# Side-chain requirements for a minibinder against a bacterial enoyl-CoA hydratase

A site built largely from loops poses a mixed chemical problem. Exposed prolines and aliphatic side chains lie among charged residues and open stretches of backbone, so a partner must cover nonpolar surface while accommodating polar groups that would otherwise bond to water. The target here, the bacterial putative enoyl-CoA hydratase 1 (nodulation protein, or N-related protein), presents such a site to a helical minibinder of 85 residues. All structures and binding outcomes described here are computed predictions, not measurements.

Target sequence: MKIFNGFDDIKAAVGKEIGASEWVEITQDRINRFAEATCDEQWIHVDQERAKRELPGGRTIAHGLLSLSLAPMFIRSVMGLKGLRNTLNYGADRIRYLSPVPAGSRIRGRITIAEAEDVPPEGLRVNYHMVIEIEGGQRPACVAELIALHYR

Starting binder sequence: SGFAELAVLFTLFALEDGDEDAYENQKRMLMEWFEEVLKEITIEEFLQEIRDYAREDIGEEVSEEEIEQVLDFVEEAYEEWLAEQ

Backbone model:
């Protein structure tokens, strides 16, 4: 875990990978809860018997958005920034879901500080380049640019 | 359309799995998708959408060799689909 003591420390780290999270298991229970919360209960996510018969690999797959939704936890696991009043998850750019994540797979987030820019009054806009890796996989589950607004 | 994206991602997943059941399941899924896709475009146009998605969106995360494997797989599924018409 890397601790930043202010905005200048973040700016100095632009272009650098700051770390990768621990592995997180994407259980069927987690997928089911996400499906309920988002009202997206398509059979490929929740119907294990049908997936066994009809999907390649015979397992349900997580929603791409489920993987992306873990981004704040991935970022918090690799860094801390002291002296903040709050952080706003402002948005994301160029989100690509590049591999299915079967139920029971383990994923982790690899984080790079891609850009950092002051925003008035007393804020910092940071672009985090995130690669979500699948344990044993050949391609990432997701690649995205995450935009956070940090305020003092 | 989202079918080209699904075709690439799930076919690559099936090929990497290597299990006969994974191949058969993906082939059946493709044949179901053909019922909808080929109402709007030709198989040649669909194959081109697959190439475009793989090269432009996945980019360096997929090789030209892997793209060719996906195209071959989809063409085999198409031939089977035609035989059942």
């Amino acid at each position: 875990m890397k601790i930043f003591n202010g905005f200048d420390d973040i700016k100095a780290a632009v272009g650098k990978e700051i770390g990768a999270s621990e592995w997180v298991e994407i259980t069927q229970d987690r997928i089911n809860r996400f499906a309920e919360a988002t009202c997206d209960e398509q059979w490929i996510h929740v119907d294990q018997e049908r997936a066994k018969r009809e999907l390649p690999g015979g397992r349900t797959i997580a929603h791409g958005l489920l993987s992306l939704s873990l981004a704040p936890m991935f970022i918090r696991s690799v860094m801390g920034l002291k002296g903040l009043r709050n952080t706003l998850n402002y948005g994301a750019d160029r989100i690509r879901y590049l591999s299915p994540v079967p139920a029971g797979s383990r994923i982790r987030g690899r984080i790079t500080i891609a850009e950092a820019e002051d925003v008035p009054p007393e804020g910092l806009r940071v672009n985090y380049h995130m690669v979500i890796e699948i344990e044993g996989g050949q391609r990432p589950a997701c690649v995205a640019e995450l935009i956070a607004l940090h305020y003092r | 359309s989202g079918f080209a994206e699904l075709a690439v991602l799930f076919t690559l997943f099936a090929l990497e799995d290597g299990d006969e059941d994974a191949y058969e399941n993906q082939k059946r899924m493709l044949m179901e998708w053909f019922e909808e896709v080929l109402k709007e475009i030709t198989i040649e146009e669909f194959l081109q959408e697959i190439r475009d998605y793989a090269r432009e969106d996945i980019g360096e995360e997929v090789s030209e060799e892997e793209i060719e494997q996906v195209l071959d797989f989809v063409e085999e599924a198409y031939e089977e689909w035609l035989a059942e018409q």

Each round edits the working design, meaning the best binder so far, and is judged against it. Edits are always made in the binder.

## The proline-bearing loops and the binder's 56–61 segment

Round 1 makes Ala22Arg in helix 2, where the alanine rests against target Pro56. In silico, the edit should lower affinity, and it is set aside. The complex has no reliable predicted arrangement, but a long, charged side chain plausibly lacks room so close to the loop.

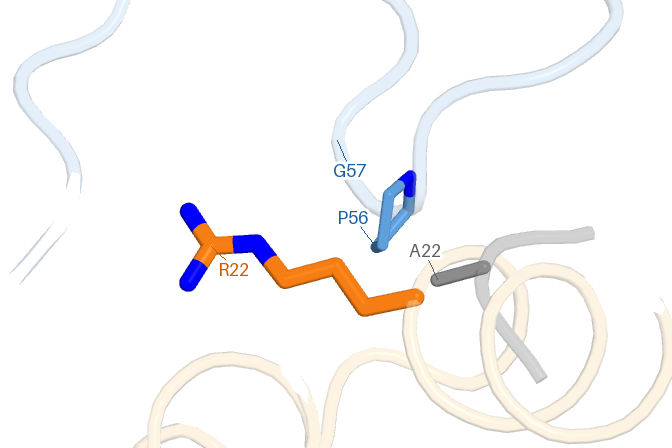
Ala22Arg beside target Pro56 and Gly57, with the old side chain in gray, the new one in orange and target residues in blue. These views use one predicted model apiece and draw its polar contacts as dashes; the discussion ignores those that don't recur across predictions.

Round 2 makes Phe13Leu in helix 1, replacing a ring that contacts target Pro56, Pro100 and Pro102. The binder bearing it is predicted to perform like the working design, which keeps Phe13. Leucine reaches only Pro100, but binder Leu9 now meets that proline too, perhaps offsetting the loss.

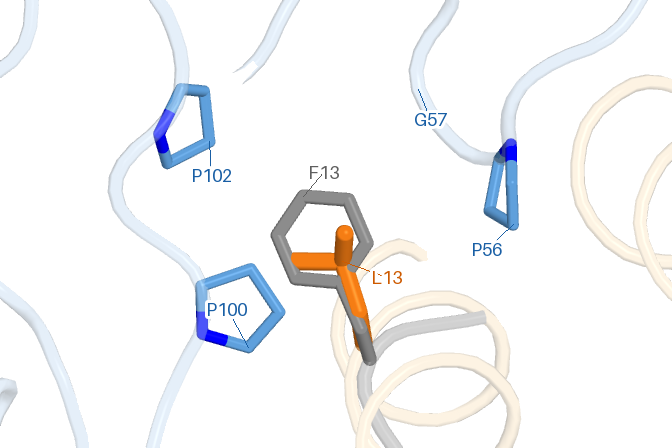
Phe13Leu with target Pro56, Gly57, Pro100 and Pro102.

In round 3, Glu61Asp shortens a binder loop residue that lies against target Leu98 and Pro140 and hydrogen-bonds through its backbone to target Arg139. The edit weakens predicted affinity and is dropped. No dependable binding geometry emerges; aspartate may be too short to cover this nonpolar patch while holding its charge clear.

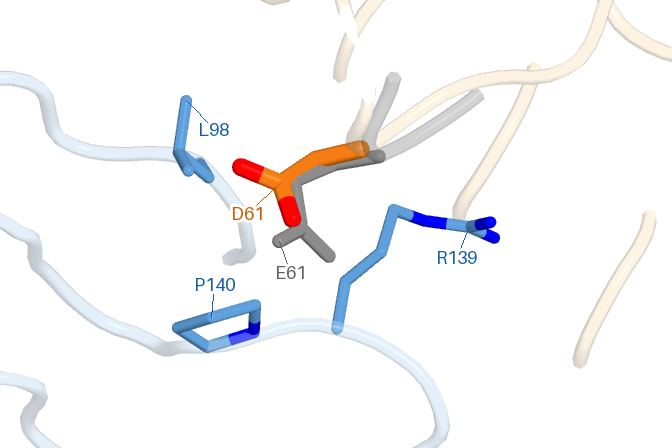
Glu61Asp with target Leu98, Arg139 and Pro140.

Round 4 tries Glu61Leu, exchanging the same glutamate, beside target Leu98 and Pro140, for a branched hydrocarbon. Following this edit, the binder is expected to bind more weakly, so glutamate stays. Its placement is again uncertain, and the result suggests that hydrophobicity alone is insufficient here.

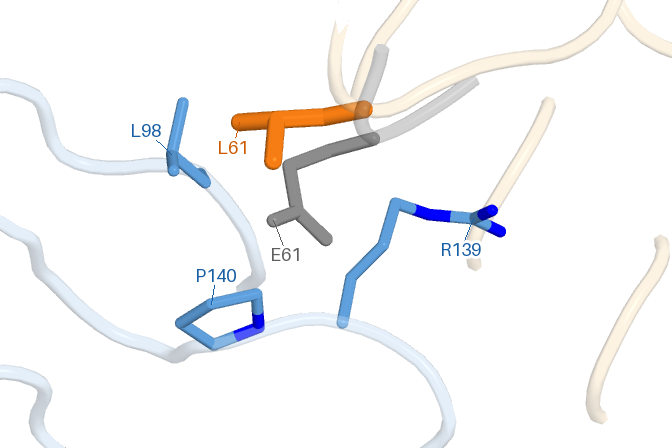
Glu61Leu with target Leu98, Arg139 and Pro140.

Round 5 makes Glu56Asp in helix 3, where the glutamate only grazes target Arg94. By computation, this should not alter affinity, and it is not adopted. Aspartate has no lasting contact with the target. Binder Gln26 loses its packing against target Pro56, and binder Glu32 no longer sits near the like charge of target Glu54. The edited position appears peripheral.

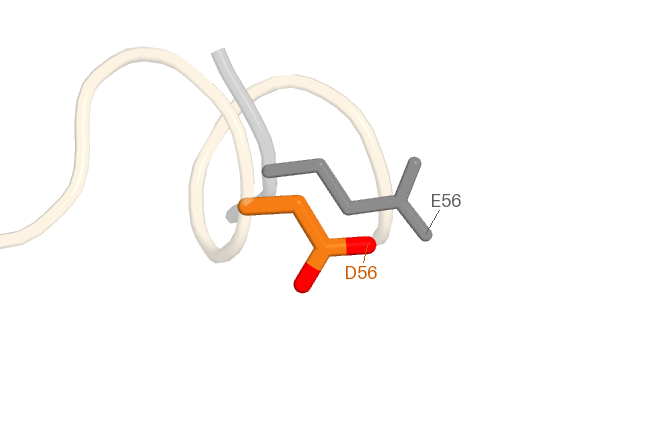
Glu56Asp, with no target residue near enough to be drawn.

In round 6, Ala22Leu enlarges the methyl group that meets target Pro56. This binder is predicted to underperform the working design and is discarded. It cannot be placed on the target with confidence. Since leucine and arginine both fare poorly, bulk is a likelier cause than charge.

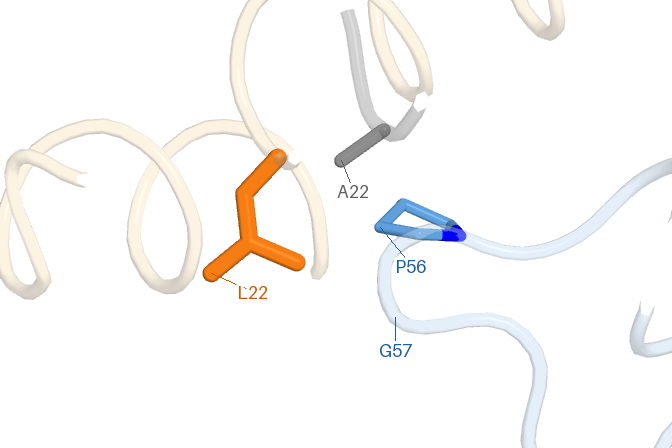
Ala22Leu beside target Pro56 and Gly57.

Round 7 makes Glu61Tyr, putting a ring where glutamate contacts target Leu98, Arg139 and Pro140. The edit improves predicted affinity and enters the working design. Tyrosine preserves the backbone hydrogen bond to Arg139 and packs against target Leu98, Arg139, Pro140 and Val143, while binder Asn25 gains contact with target Pro56. A long, flat side chain probably spans this patch as aspartate and leucine cannot.

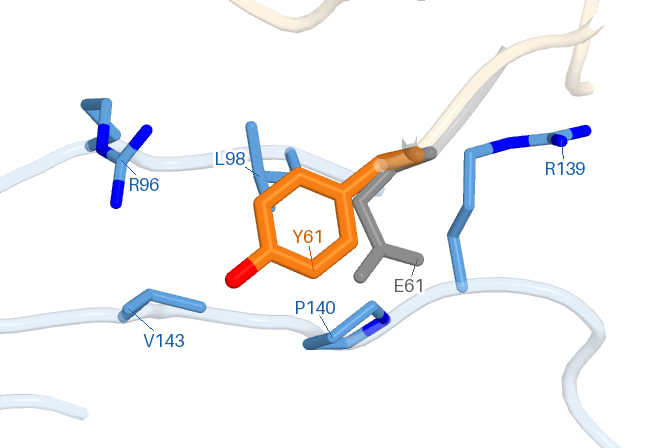
Glu61Tyr with target Arg96, Leu98, Arg139, Pro140 and Val143.

## Helices 1 and 2 around the target's Pro56 loop

Round 8 combines Leu12Tyr/Asn25His. Binder Leu12 lies against target Arg139, while Asn25 hydrogen-bonds to the backbone of target Arg53 and Leu55 and touches Glu54, Leu55 and Pro56. Following these edits, predicted binding is far weaker, and neither is kept. With no trustworthy model of the complex and both changes made together, the loss cannot be assigned to either.

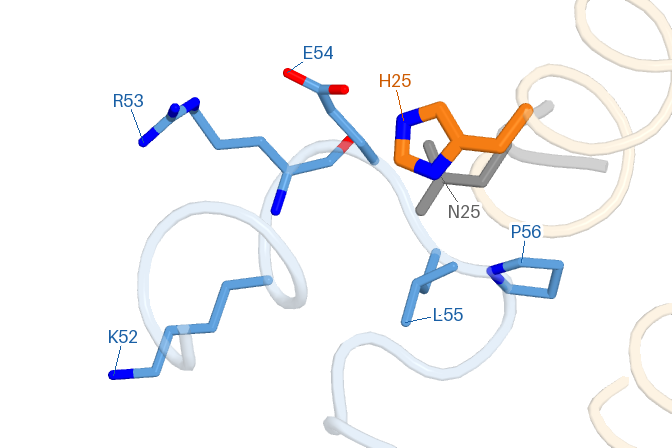
Asn25His beside the target segment from Lys52 to Pro56.

Round 9 makes Ala22Ser, adding a hydroxyl to the side chain that touches target Pro56. In silico, this should raise affinity, and serine is carried forward. It retains the proline contact and hydrogen-bonds to the backbone of target Gly57, although binder Phe10 loses contact with Pro56. Serine seems small enough to fit while offering the exposed backbone a polar partner.

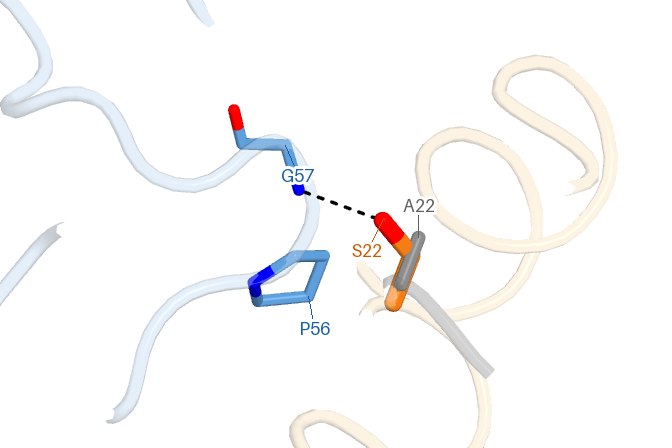
Ala22Ser beside target Pro56 and Gly57.

In round 10, Asn25Trp replaces the amide that bonds to the backbone of target Arg53 and Leu55. The resulting binder is predicted to fall far below the working design, so asparagine remains. No reliable arrangement is obtained. A rigid indole probably cannot reproduce those hydrogen bonds and may crowd the loop.

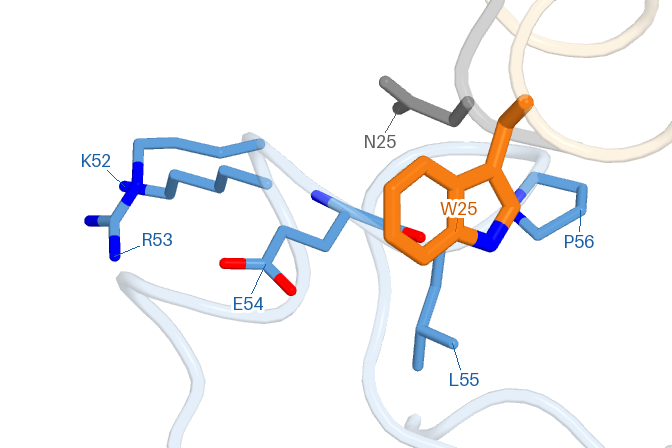
Asn25Trp beside the target segment from Lys52 to Pro56.

Round 11 makes Ser22Gly, removing the side chain that meets target Pro56 and bonds to Gly57. The edit weakens computed affinity and is rejected. Glycine only brushes those residues, so lost packing and hydrogen bonding are likely causes; its flexibility may also loosen helix 2.

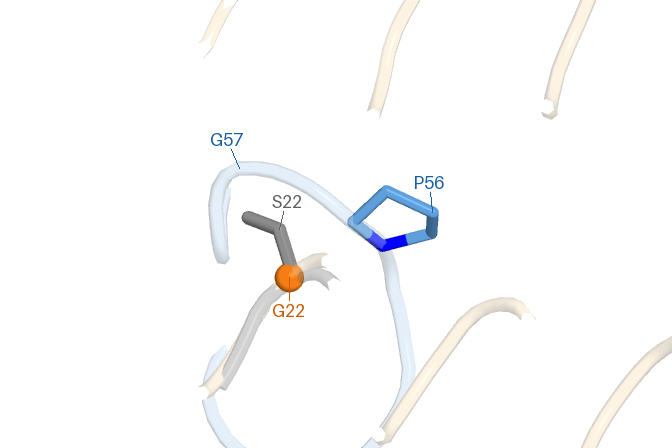
Ser22Gly beside target Pro56 and Gly57.

Round 12 pairs Phe10Tyr/Gln26Phe. Binder Phe10 contacts target Ile61 and Pro100, whereas Gln26 scarcely reaches target Pro56. After these edits, the binder is expected to bind far more weakly, and both are dropped. The new residues make much the same contacts as the old, but binder Asn25 and Met29 lose their packing against Pro56. Helix 2 may have shifted, though the contacts neither fully explain so large a loss nor single out one edit.

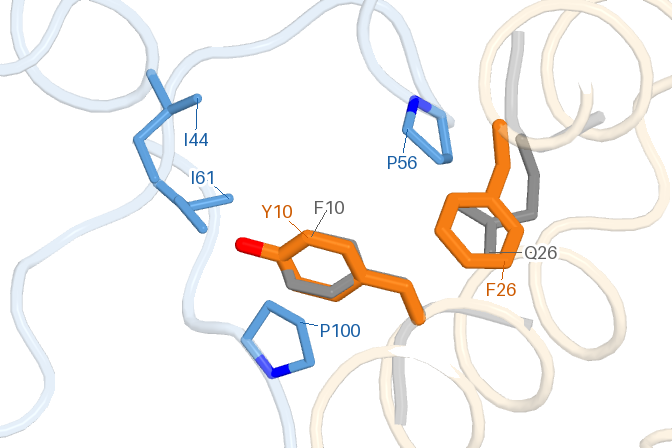
Phe10Tyr/Gln26Phe with target Ile44, Pro56, Ile61 and Pro100.

Round 13 makes Asp17Leu in helix 1, where aspartate has only glancing contact with target Gly57. By computation, affinity should rise, and leucine joins the working design. It packs against target Pro56, whose nonpolar ring presumably suits a hydrocarbon neighbour better than a carboxylate. Elsewhere, binder Glu16 gains a hydrogen bond to the backbone of target Gln138, and binder Tyr61 loses its backbone bond to target Arg139.

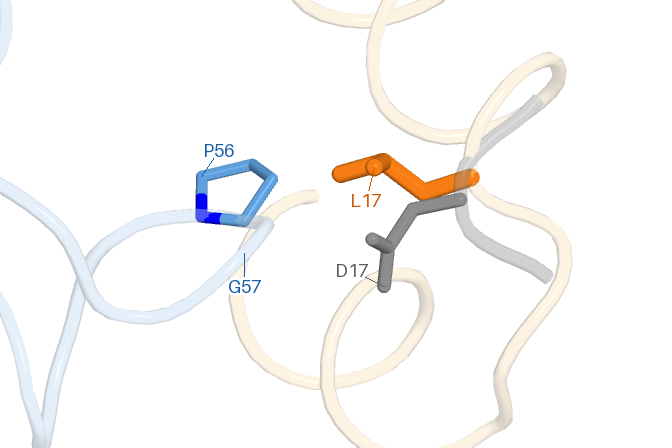
Asp17Leu beside target Pro56 and Gly57.

## From the target's Gln138–Arg139 loop across to Pro56

Round 14 combines Glu16Phe/Tyr53Phe. Binder Glu16 rests on target Gln138 and bonds to its backbone, while binder Tyr53 lightly touches target Tyr97. The binder bearing both edits is predicted to perform far worse than the working design, which stands. Phe16 still meets Gln138 but cannot form the side-chain hydrogen bond, and Phe53 has no persistent target contact. Binder Glu60 also loses a salt bridge to target Arg96, although Tyr61 recovers its bond to target Arg139. The lost polar interactions may be responsible, but neither edit is tested alone.

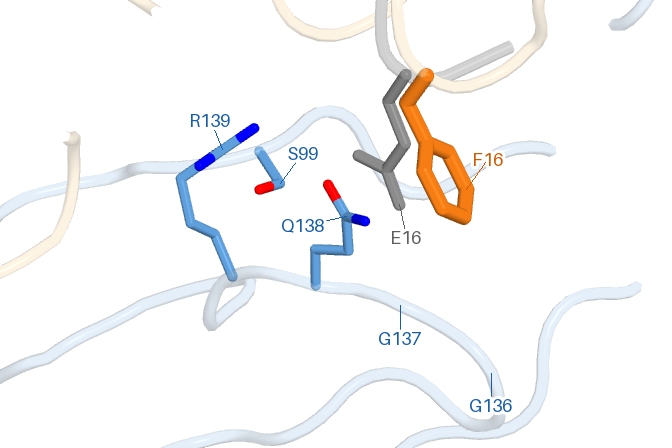
Glu16Phe with target Ser99 and the loop from Gly136 to Arg139.

Round 15 combines Leu9Met/Asn25Arg. Binder Leu9 contacts target Leu98, and Asn25 lies along target Glu54 to Pro56, bonding to the backbone of Arg53 and Leu55. The pair improves predicted affinity, and both edits are retained. Methionine extends along target Tyr97, Leu98, Ser99 and Pro100. Arginine preserves the asparagine's contacts, adding a hydrogen bond to the backbone of target Lys52 and packing against Arg53. Binder Ile58 gains contact with target Arg96 and Tyr61 regains its bond to target Arg139, while Glu16 loses its bond to target Gln138.

Flexibility may help at both positions. Methionine can follow an uneven surface, and arginine can deliver hydrogen-bond donors to carbonyls at the end of a target helix more freely than a ring can. Their separate contributions remain unknown.

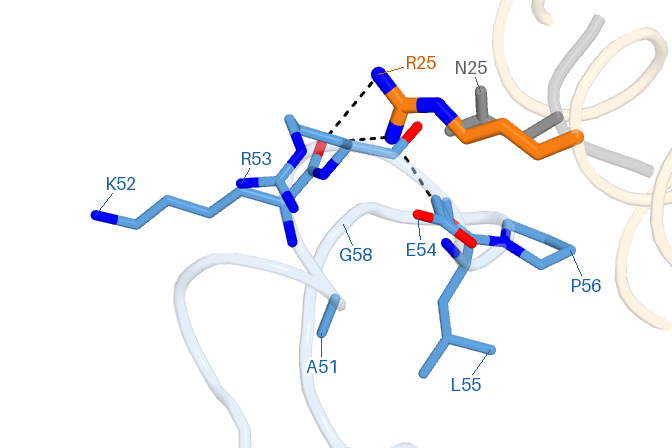
Asn25Arg with target Ala51 through Pro56 and Gly58.

Round 16 makes Leu12Trp, where leucine lies against target Arg139. Following this edit, modelled binding is far weaker, so leucine is kept. Tryptophan still touches Arg139, but the backbone bond from binder Tyr61 to that arginine disappears. An earlier round tolerates losing this bond, so crowding by the indole may matter more.

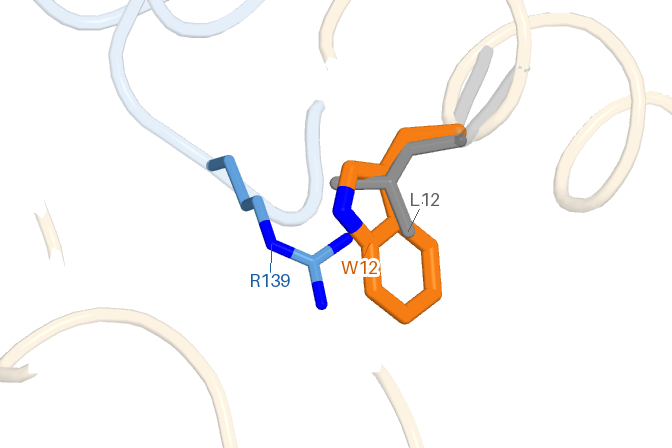
Leu12Trp beside target Arg139.

In round 17, Ala14Val enlarges another binder residue in contact with target Pro56. In silico, affinity should stay about the same, and alanine remains. Valine keeps the contact, binder Met29 also reaches Pro56, and binder Glu32 is no longer close to target Glu54. The position apparently accepts slightly more bulk without benefiting from it.

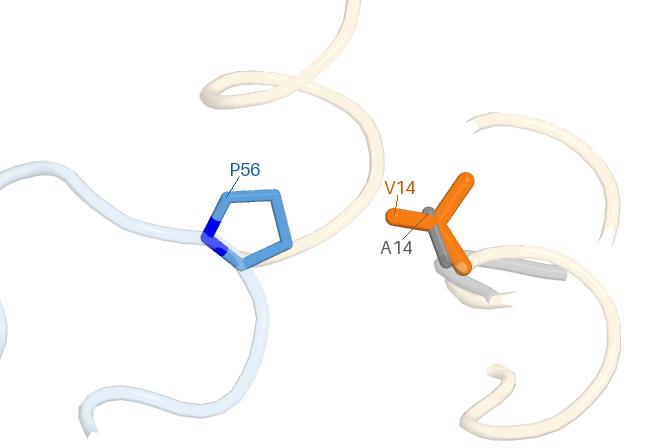
Ala14Val beside target Pro56.

Round 18 makes Leu12Phe, again replacing the leucine against target Arg139. This binder is predicted to underperform the working design and is not kept. Phenylalanine maintains the contact, so the contacts do not explain the decline. Together with the tryptophan result, it suggests that aromatic rings fit here less well than leucine.

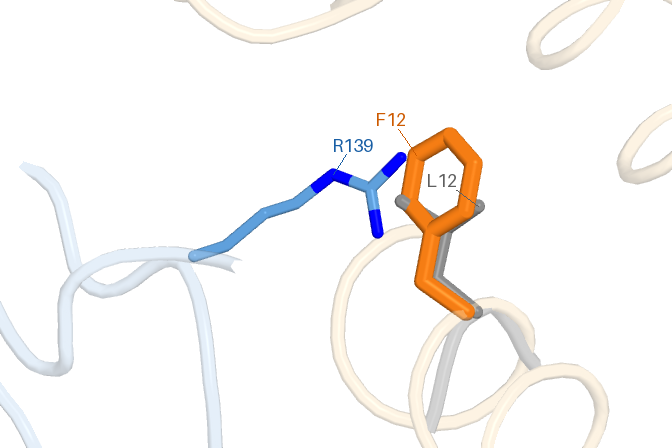
Leu12Phe beside target Arg139.

Round 19 repeats Ser22Gly in the present working design, where serine still touches target Pro56 and bonds to Gly57. The edit again weakens predicted affinity, and serine stays. Glycine makes only marginal contact with Pro56, supporting the inference that the serine side chain helps to hold this loop.

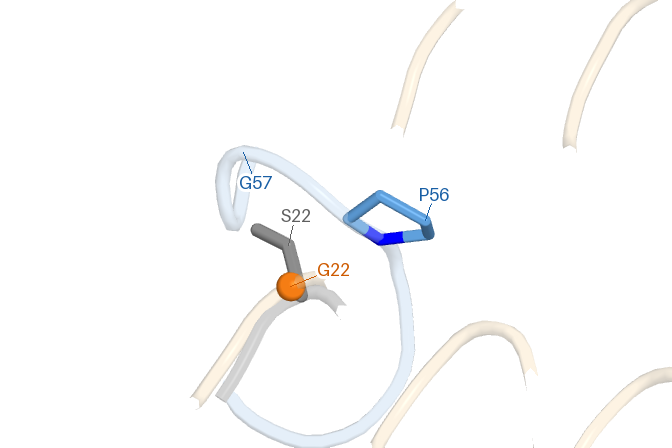
Ser22Gly with target Pro56 and Gly57.

## The whole interface

The best design overall carries Leu9Met/Asp17Leu/Ala22Ser/Asn25Arg/Glu61Tyr. It is predicted to bind far better than the starting design, and its interface is modelled with confidence.

Final binder sequence: SGFAELAVMFTLFALELGDEDSYERQKRMLMEWFEEVLKEITIEEFLQEIRDYAREDIGEYVSEEEIEQVLDFVEEAYEEWLAEQ

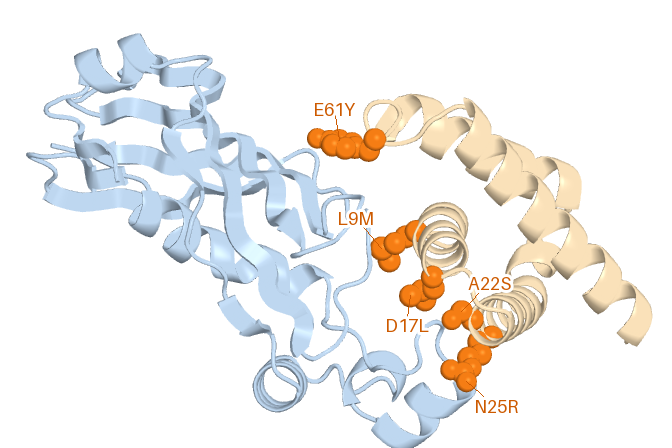
The final complex, with the target in pale blue, the binder in pale orange and side chains that differ from the start as orange spheres.

The predictions favor a binder that surrounds target Pro56 with nonpolar groups and hydrogen-bonds to the neighbouring backbone. Binder Phe13, Ala14 and Leu17 supply the cover, with leucine tolerated at 13 and valine at 14. Position 22 does best with a small hydrogen-bonding residue, serine. Position 25 suits a donor to the backbone, either asparagine or, as tested alongside Met9, arginine.

Around target Leu98, Pro100 and Pro140, the favored design provides broad packing from binder Met9, Phe10 and Ile58, with tyrosine preferred at position 61. Leucine is the preferred residue at 12, against target Arg139. Acidic binder residues complement the target's arginines, with Glu16 and Glu66 pairing with Arg139 and Glu60 with Arg96.

The predictions disfavor bulky residues or glycine at binder position 22, tryptophan at 25, aromatic rings at 12, and aspartate or leucine at 61. They also weigh strongly against Leu12Tyr/Asn25His, Phe10Tyr/Gln26Phe and Glu16Phe/Tyr53Phe, each of which is judged only as a pair.